Interviewer: A protein surface mixes greasy side chains with polar groups that give up water only at a cost. How does an antibody cover such a site on an ArsR family transcriptional regulator from Piscirickettsiaceae?

The target is: MSLDALAQTFKALSEPLRLRIVHLLMQRNSLCVCDLMSILDQGQSTISRHLNYLKQAGLVHHWREGTWMHYALVPEALVPLQAGALQQCLQQLPELAADQEALAAYESTPRQCGRTASA

The starting Fv is: VH: QVQLVQSGAEVKKPGASVKVSCKAFGYTFTHYDIHWVRQAPGQGLEWVGWIDPFNGETNYAQKFQGRVTMTRDTSISTAYMELSRLRSDDTAVYYCARQVLVFGALDIWGQGTMVTVSS VL: DIQMTQSPSSVSASVGDRVTIACRASESISTFLNWYQQRPGKAPQLLIYAANLLQSGVPSRFSGSGSGTDFTLTINSLQPEDFATYYCQQGLSRSLTFGGGTKLEIK

This is the structural model for those sequences.
């Protein structure tokens, strides 16, 4: 890992919304832009812009599935971040606890990005 | 409540096949990988493979390559593991377990399915 | 494959003791190390994830430490219900591997 790459990783995480996105992606195998829009109550252009920033930093990868782009964390990119400590810090914050509740509520509905919720 | 419920115990003769089911309740089935792990009597845990329920992608431990097939039916939130050409040393409890978090943790386990292979 | 080596294979201890179980990976796995408890006749249960984070509902007498290749599970003030087998597991590779297990027996 180069010094420049490490610096880009920390810059990517210096934005509250990107931390919220990363926290949600730590919780699930993958999420699509539609999922993140609903859970975080943000517009598509905002979510896509922040996801692209995370992608450019190498923290996420993506693929197209149907209508929506899907995103997942790159586990190896989390190694220099001490991701366990990061998860511990994030899960204690009220805003991110609310995001976890929103994720659970979202998943209890039948309408998701082409996925069927487990009953 | 989040849970995985497996099919009942099986008794098989050498050379036969067995198919174990694992039904998910209380969460979005396609958001999490399902791992299969077995445990022979008095022995440790042995990883068999995983399936991504979203797209059906699988990966098997080399020991089981060619004998194991993992599938899923997303309409009933159920994963399956089929093991063919059974031998007496395949006698074990077979568990399904859900992967949560980017750390590869298995947070919810099925109750286990005893598969006994005897002549 | 990443090999996981646990030691000891068994340990006897008294209620109230502090017990330490070691786990070593054949290559660095950062903090992608998880610990499980398995009581006789039961499915394993997640105790600790990411080397040192307690799963919800796990008593605070359990703690984990380590990074890279060397990891430790510690049980402070051992209780009778802690009689079980403990497994470490690496989660950096999606091809998961488990340690051989450590059986904890209460004197």
């Amino acid at each position: 890992m180069s010094l420049d790459a490490l610096a880009q990783t920390f810059k990517a995480l210096s934005e509250p919304l990107r931390l919220r996105i990363v926290h949600l992606l730590m919780q699930r195998n993958s999420l699509c832009v539609c999922d993140l829009m609903s859970i975080l109550d943000q517009g598509q252009s905002t979510i896509s812009r922040h996801l692209n920033y995370l992608k450019q930093a190498g923290l996420v990868h993506h693929w197209r599935e149907g209508t929506w782009m899907h995103y997942a964390l790159v586990p190896e990119a989390l190694v220099p971040l001490q991701a366990g400590a990061l998860q511990q810090c994030l899960q204690q914050l009220p805003e991110l606890a609310a995001d976890q509740e929103a994720l659970a509520a979202y998943e209890s509905t039948p309408r998701q990005c082409g996925r069927t919720a487990s009953a | 409540q989040v849970q995985l419920v497996q099919s009942g115990a099986e008794v098989k003769k050498p050379g036969a096949s067995v198919k174990v089911s694992c039904k998910a309740f209380g969460y979005t089935f396609t958001h999490y990988d399902i791992h299969w792990v077995r445990q022979a009597p008095g022995q440790g845990l042995e990883w068999v493979g995983w399936i991504d329920p979203f797209n059906g992608e699988t990966n098997y431990a080399q020991k089981f390559q060619g004998r194991v097939t993992m599938t899923r039916d997303t309409s009933i939130s159920t994963a399956y593991m089929e093991l063919s050409r059974l031998r007496s040393d395949d006698t074990a409890v077979y568990y399904c377990a859900r992967q949560v978090l980017v750390f590869g943790a298995l947070d919810i386990w099925g109750q286990g399915t005893m598969v006994t292979v005897s002549s | 494959d990443i090999q996981m080596t646990q030691s000891p294979s068994s340990v006897s201890a008294s209620v109230g003791d502090r017990v330490t179980i070691a786990c070593r990976a054949s290559e660095s796995i950062s903090t992608f190390l998880n610990w499980y408890q398995q009581r006789p006749g039961k499915a394993p249960q997640l105790l600790i994830y990411a080397a040192n984070l307690l799963q919800s509902g796990v008593p605070s007498r359990f703690s984990g430490s380590g990074s890279g290749t060397d990891f430790t599970l510690t049980i402070n003030s051992l209780q009778p219900e802690d009689f079980a087998t403990y497994y470490c597991q690496q989660g950096l590779s999606r091809s998961l591997t488990f340690g051989g297990g450590t059986k904890l027996e209460i004197k």

Designer: It has to fit the nonpolar parts while offering partners to the polar groups it buries. Every structure and binding effect here is a model prediction, not an experimental finding. Antibody residues are marked VH or VL, and numbering is sequential along each chain. The starting design has no reliable pose on the target.

Interviewer: Does VH V102→I make it a better binder?

Designer: No, a worse one is predicted. The mutation adds a carbon to this CDR-H3 side chain, but neither version docks convincingly, so contacts cannot explain the loss.

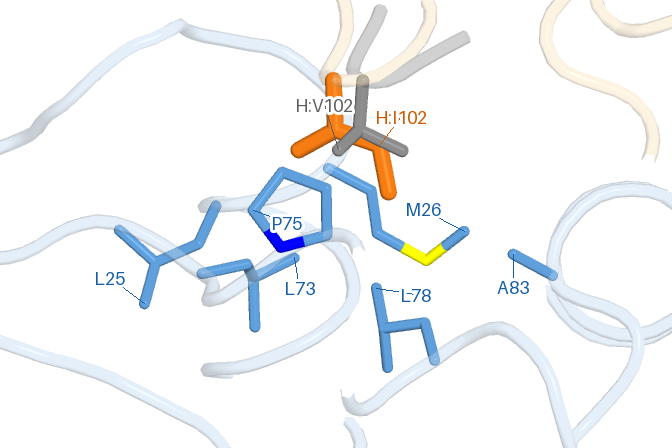
VH V102→I near target M26, L73 and L78, with the old side chain gray, the new one orange and target residues blue. These views use one predicted model apiece and draw its polar contacts as dashes; only those that persist from model to model count as bonds in the text.

Interviewer: Explain what VL A50→V does to binding.

Designer: It is predicted to impair binding. CDR-L2 gains a branched side chain, still without a trustworthy pose to interpret. The start remains the running best.

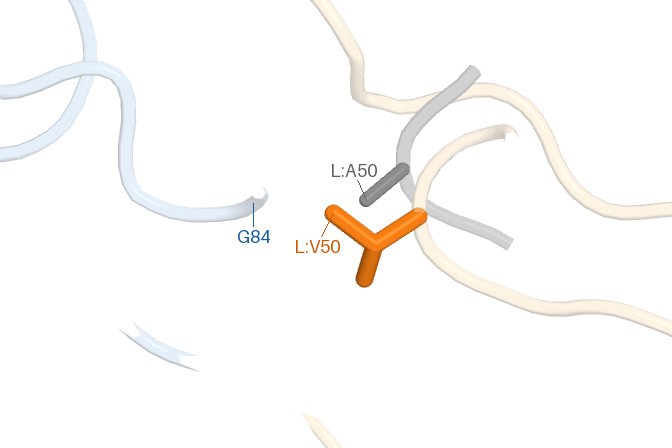
VL A50→V beside target G84.

Interviewer: Does VH F54→N favour binding or disfavour it?

Designer: Favours it, in the model, and this becomes the running best. A credible pose appears, with the CDR-H2 asparagine hydrogen-bonding to target H70. A smaller, polar residue seems to suit this spot better than a phenyl ring.

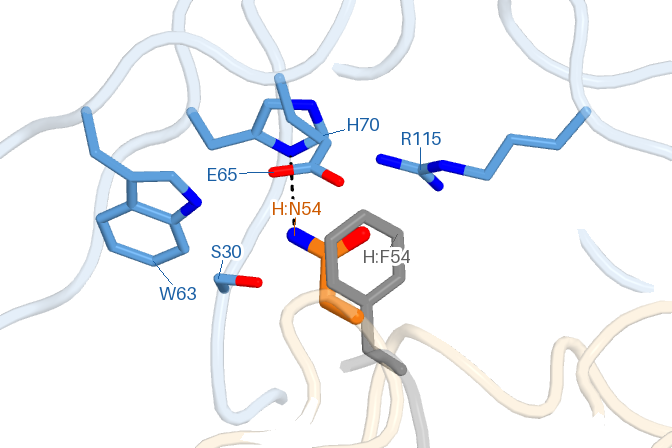
VH F54→N among target W63, E65 and H70.

Interviewer: Comment on whether VH N54→S with VL T31→D favours or disfavours binding.

Designer: The pair favours predicted binding and is carried forward. VH S54 gives up the bond to target H70 and only grazes W63 and E65. In CDR-L1, where threonine brushes target Q82 and G84, VL D31 hydrogen-bonds to the G84 backbone, a natural role for a carboxylate. Packing on target A83, G84 and E107 is gained elsewhere, while VH Y32 loses its bonds to target N29 and E107. Neither mutation can take the credit alone.

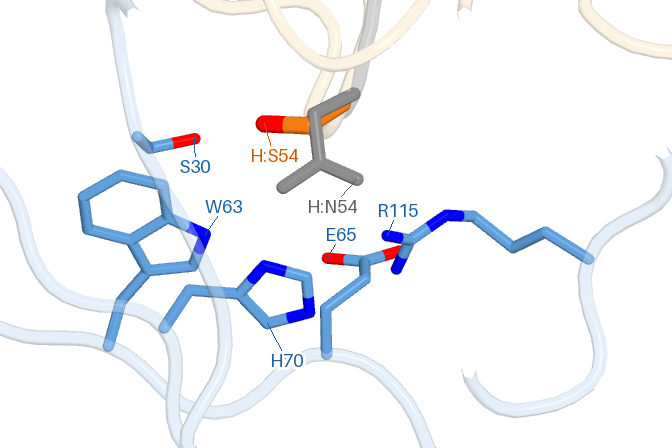
VH N54→S among target W63, E65 and H70.

Interviewer: Do VH N55→L and VL S30→F make a better binder?

Designer: No, a far worse one by prediction, with no dependable pose. In the running best, VH N55 in CDR-H2 skims target W63 and E65, and VL S30 in CDR-L1 rests against target V79. Either larger hydrophobe might fit poorly.

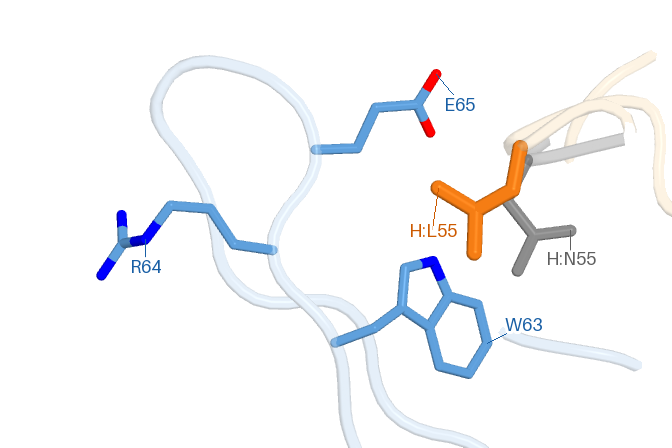
VH N55→L near target W63, R64 and E65.

Interviewer: Explain what VH F103→S does to binding.

Designer: It greatly impairs modelled binding. The CDR-H3 phenylalanine lies against target M26, A83, G84 and Q87, and with serine the antibody no longer docks convincingly. A small hydroxyl presumably cannot replace the ring's broad nonpolar surface.

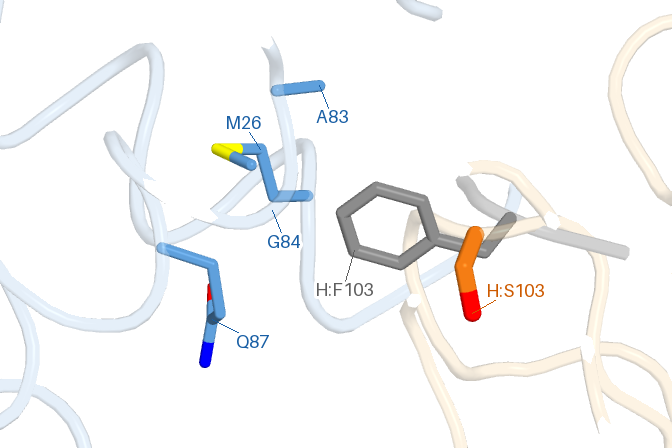
VH F103→S laid onto the earlier design's pose, with target M26, A83, G84 and Q87.

Interviewer: Does VH D52→N favour binding or disfavour it?

Designer: Favours it strongly, by prediction, giving a new running best. This CDR-H2 residue trades a hydrogen bond to target N29 for slight contact with W63, and VL S67 loses its bond to target Q82. However, VH S54 now hydrogen-bonds to target W63 and H70, and VH N55 settles against that tryptophan. Removing the charge may let the whole loop seat better.

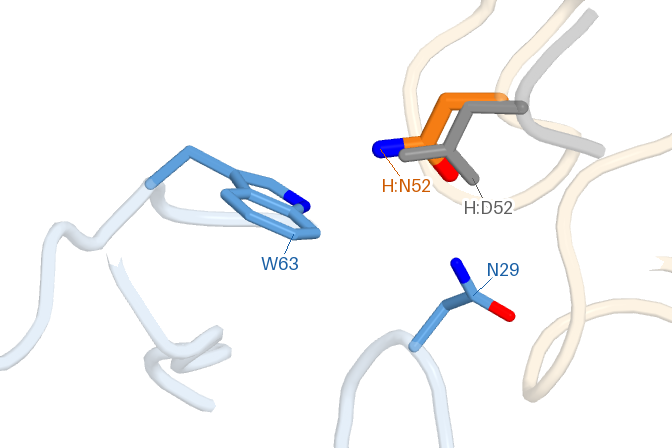
VH D52→N with target N29 and W63.

Interviewer: Comment on whether VL S30→D with VL L53→I favours or disfavours binding.

Designer: It strongly disfavours computed binding, and the pose becomes uncertain. Beforehand, VL S30 touches target V79, and VL L53 in CDR-L2 leans on target Q88. A charge beside valine could be costly, as could isoleucine's different branching, but the effects are not separated.

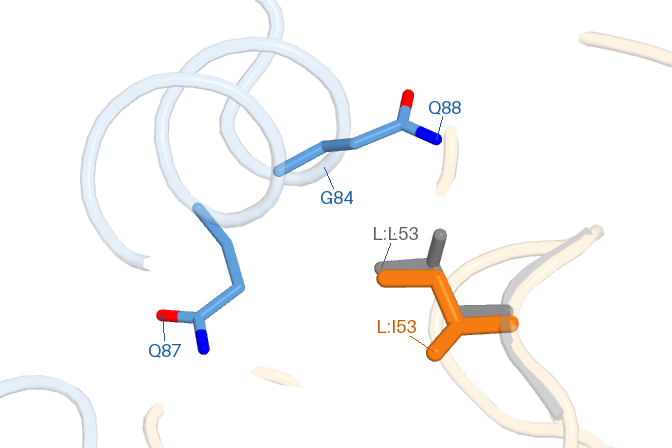
VL L53→I laid onto the earlier design's pose, with target G84, Q87 and Q88.

Interviewer: Do VH Q99→N and VH V102→S make a better binder?

Designer: No, the prediction is far worse. In CDR-H3, shortening VH Q99 removes its faint contact with target N29. VH V102 shares a backbone hydrogen bond with target M26 and nestles among M26, L73, P75 and L78. Serine still bonds to and touches the methionine but leaves the rest. Uncovering that hydrophobic patch is a likely cause, though the other mutation may contribute.

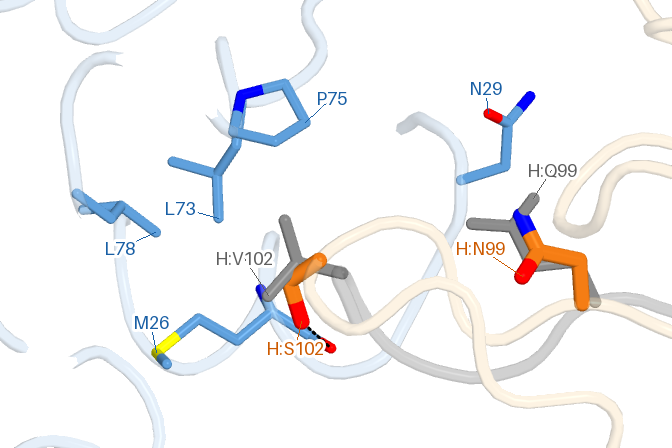
VH V102→S and VH Q99→N with target M26, N29, L73, P75 and L78.

Interviewer: Explain what VH V102→Y does to binding.

Designer: It impairs binding in the model. Tyrosine keeps the backbone bond to target M26, swaps packing on P75 for A83, and adds hydrogen bonds to the target backbone at V74, E76, A77 and L78. Meanwhile VH S54 loses its bond to target H70, and CDR-L1 packing shifts. The bulk may disturb more than the new bonds repay.

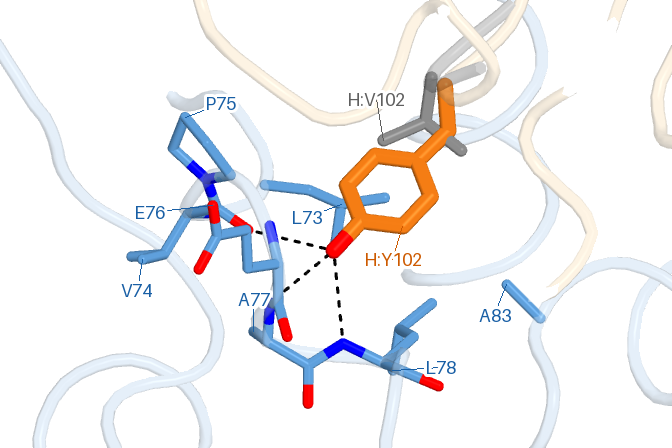
VH V102→Y with target L73 through L78 and A83.

Interviewer: Does VH N55→D favour binding or disfavour it?

Designer: Disfavours it, the model suggests. Both residues lie against target W63, and CDR-H1 even gains hydrogen bonds to target S30, so the contacts do not explain the result. Repulsion from nearby target E65 is one possibility.

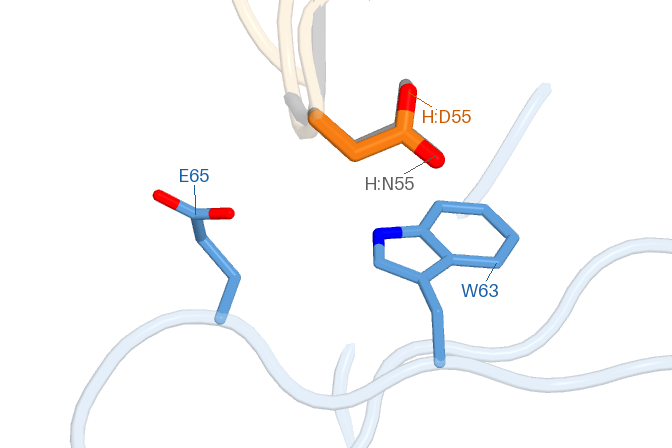
VH N55→D beside target W63 and E65.

Interviewer: Comment on whether VH D33→N with VH L101→G favours or disfavours binding.

Designer: It favours predicted binding, and both join the running best. In CDR-H1, VH N33 stays against target N29 without the aspartate's hydrogen bond. In CDR-H3, leucine's packing on target Q27 gives way to glycine's light contact with M26, Q27 and R28. Target Q87 loses contact with VH F103 but gains a hydrogen bond to framework VL Y49. Less buried charge or a freer backbone could be responsible.

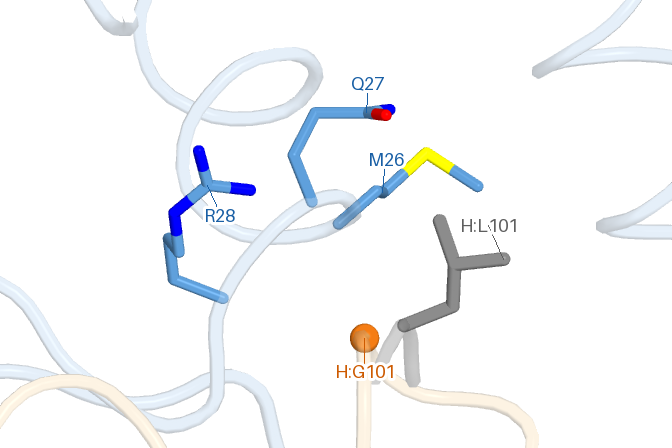
VH L101→G with target M26, Q27 and R28.

Interviewer: Does VH G101→Q make a better binder?

Designer: No, a worse one is expected. Glutamine fits against target M26 and Q27 and hydrogen-bonds to the latter, but target Q87 switches back from VL Y49 to VH F103. Glycine may permit a loop arrangement worth more than those direct contacts.

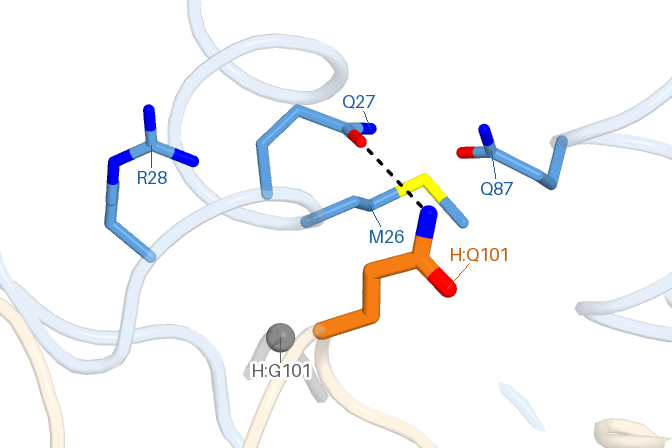
VH G101→Q with target M26, Q27, R28 and Q87.

Interviewer: Explain what VH T28→S and VL D31→T do to binding.

Designer: Together they impair computed binding. In CDR-H1, serine keeps the hydrogen bond to target Q112, but its packing moves from Q112 to E107. VL T31 loses the aspartate's bond to the target G84 backbone. That fits a useful role for VL D31, although no variant changes it alone.

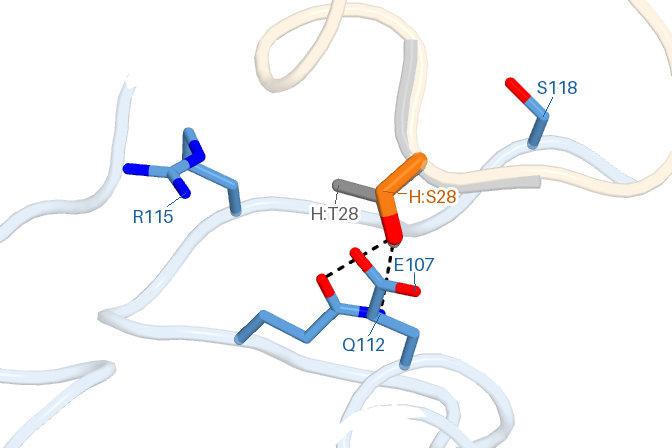
VH T28→S near target E107, Q112, R115 and S118.

Interviewer: Do VH H31→D and VL S93→Y favour binding or disfavour it?

Designer: They disfavour it, by prediction. The CDR-H1 histidine sits against target R28, L31 and E107, hydrogen-bonds to D35 and E107, and pairs backbones with N29. Aspartate instead forms a salt bridge with target R115 while bringing like charge close to D35. In CDR-L3, tyrosine turns a glancing contact with target E76 into packing. Losing the histidine's network seems the likelier cost.

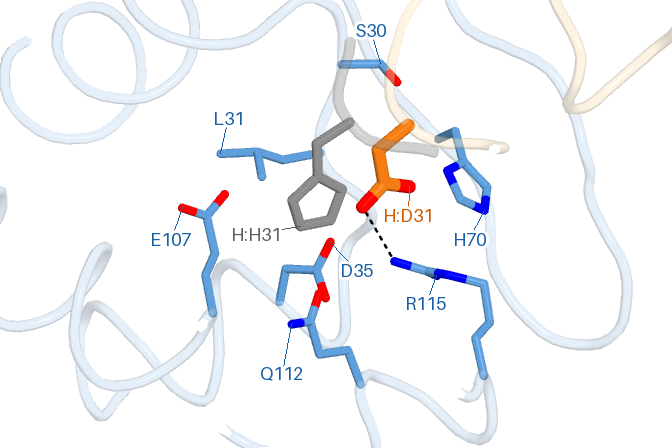
VH H31→D among target L31, D35, E107 and R115.

Interviewer: Comment on whether VH F103→S favours or disfavours binding in the current running best.

Designer: It disfavours modelled binding. The ring's contacts with target M26, A83 and G84 vanish, serine finds no lasting partner, and VL Y49 loses its bond to target Q87. New contacts from VL S30 and VL D31 to target Q82 apparently do not compensate.

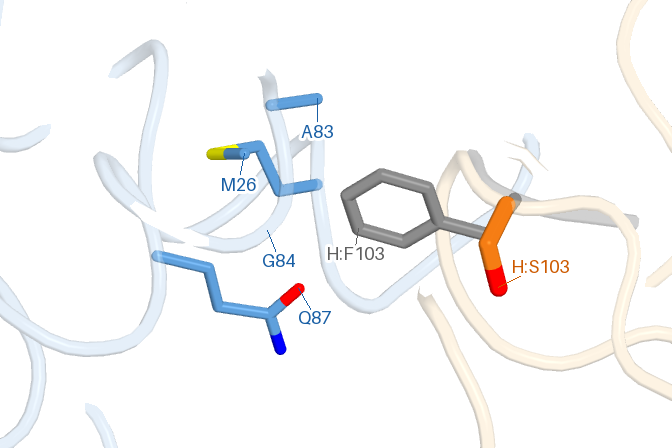
VH F103→S with target M26, A83, G84 and Q87.

Interviewer: Which design comes out best overall?

Designer: The one carrying VH D33→N, VH D52→N, VH F54→S, VH L101→G and VL T31→D. It is predicted to bind far better than the start, with a confidently modelled interface.

Its sequence is: VH: QVQLVQSGAEVKKPGASVKVSCKAFGYTFTHYNIHWVRQAPGQGLEWVGWINPSNGETNYAQKFQGRVTMTRDTSISTAYMELSRLRSDDTAVYYCARQVGVFGALDIWGQGTMVTVSS VL: DIQMTQSPSSVSASVGDRVTIACRASESISDFLNWYQQRPGKAPQLLIYAANLLQSGVPSRFSGSGSGTDFTLTINSLQPEDFATYYCQQGLSRSLTFGGGTKLEIK

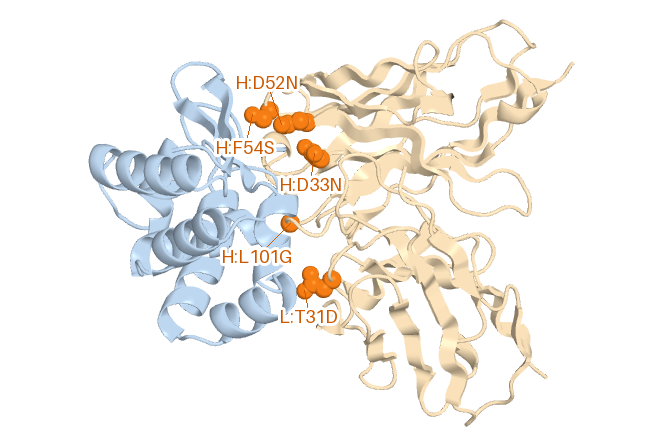
The whole final complex, with the target pale blue, the binder pale orange and side chains that differ from the start as orange spheres.

Interviewer: What does this target want from a binder?

Designer: The predictions favour a hydrophobic centre on CDR-H3, with compact VH V102 against target M26, L73, P75 and L78, and aromatic VH F103 over target M26, A83 and G84. Beside them, glycine at VH 101 is preferred to glutamine.

Around that centre, they favour mostly neutral polar residues: VH H31 facing target D35 and E107, VH N33 and VH Q99 at target N29, and VH N52, S54 and N55 near target W63 and H70. On the light chain, the preferred design keeps small VL S30 against target V79, VL D31 bonded to the target G84 backbone, VL Y49 bonded to target Q87, and VL L53 against target G84 and Q88.

They argue against acidic residues at VH 52 and 55, phenylalanine at VH 54, enlarging VH V102 or VL A50, and replacing the VH F103 ring with serine. Paired mutations also cast doubt on aspartate at VH 31, serine at VH 102, and bulk or negative charge at VL 30. Extra contacts at a mutated residue do not guarantee better predicted binding, so each mutation is best judged by what happens across the whole interface.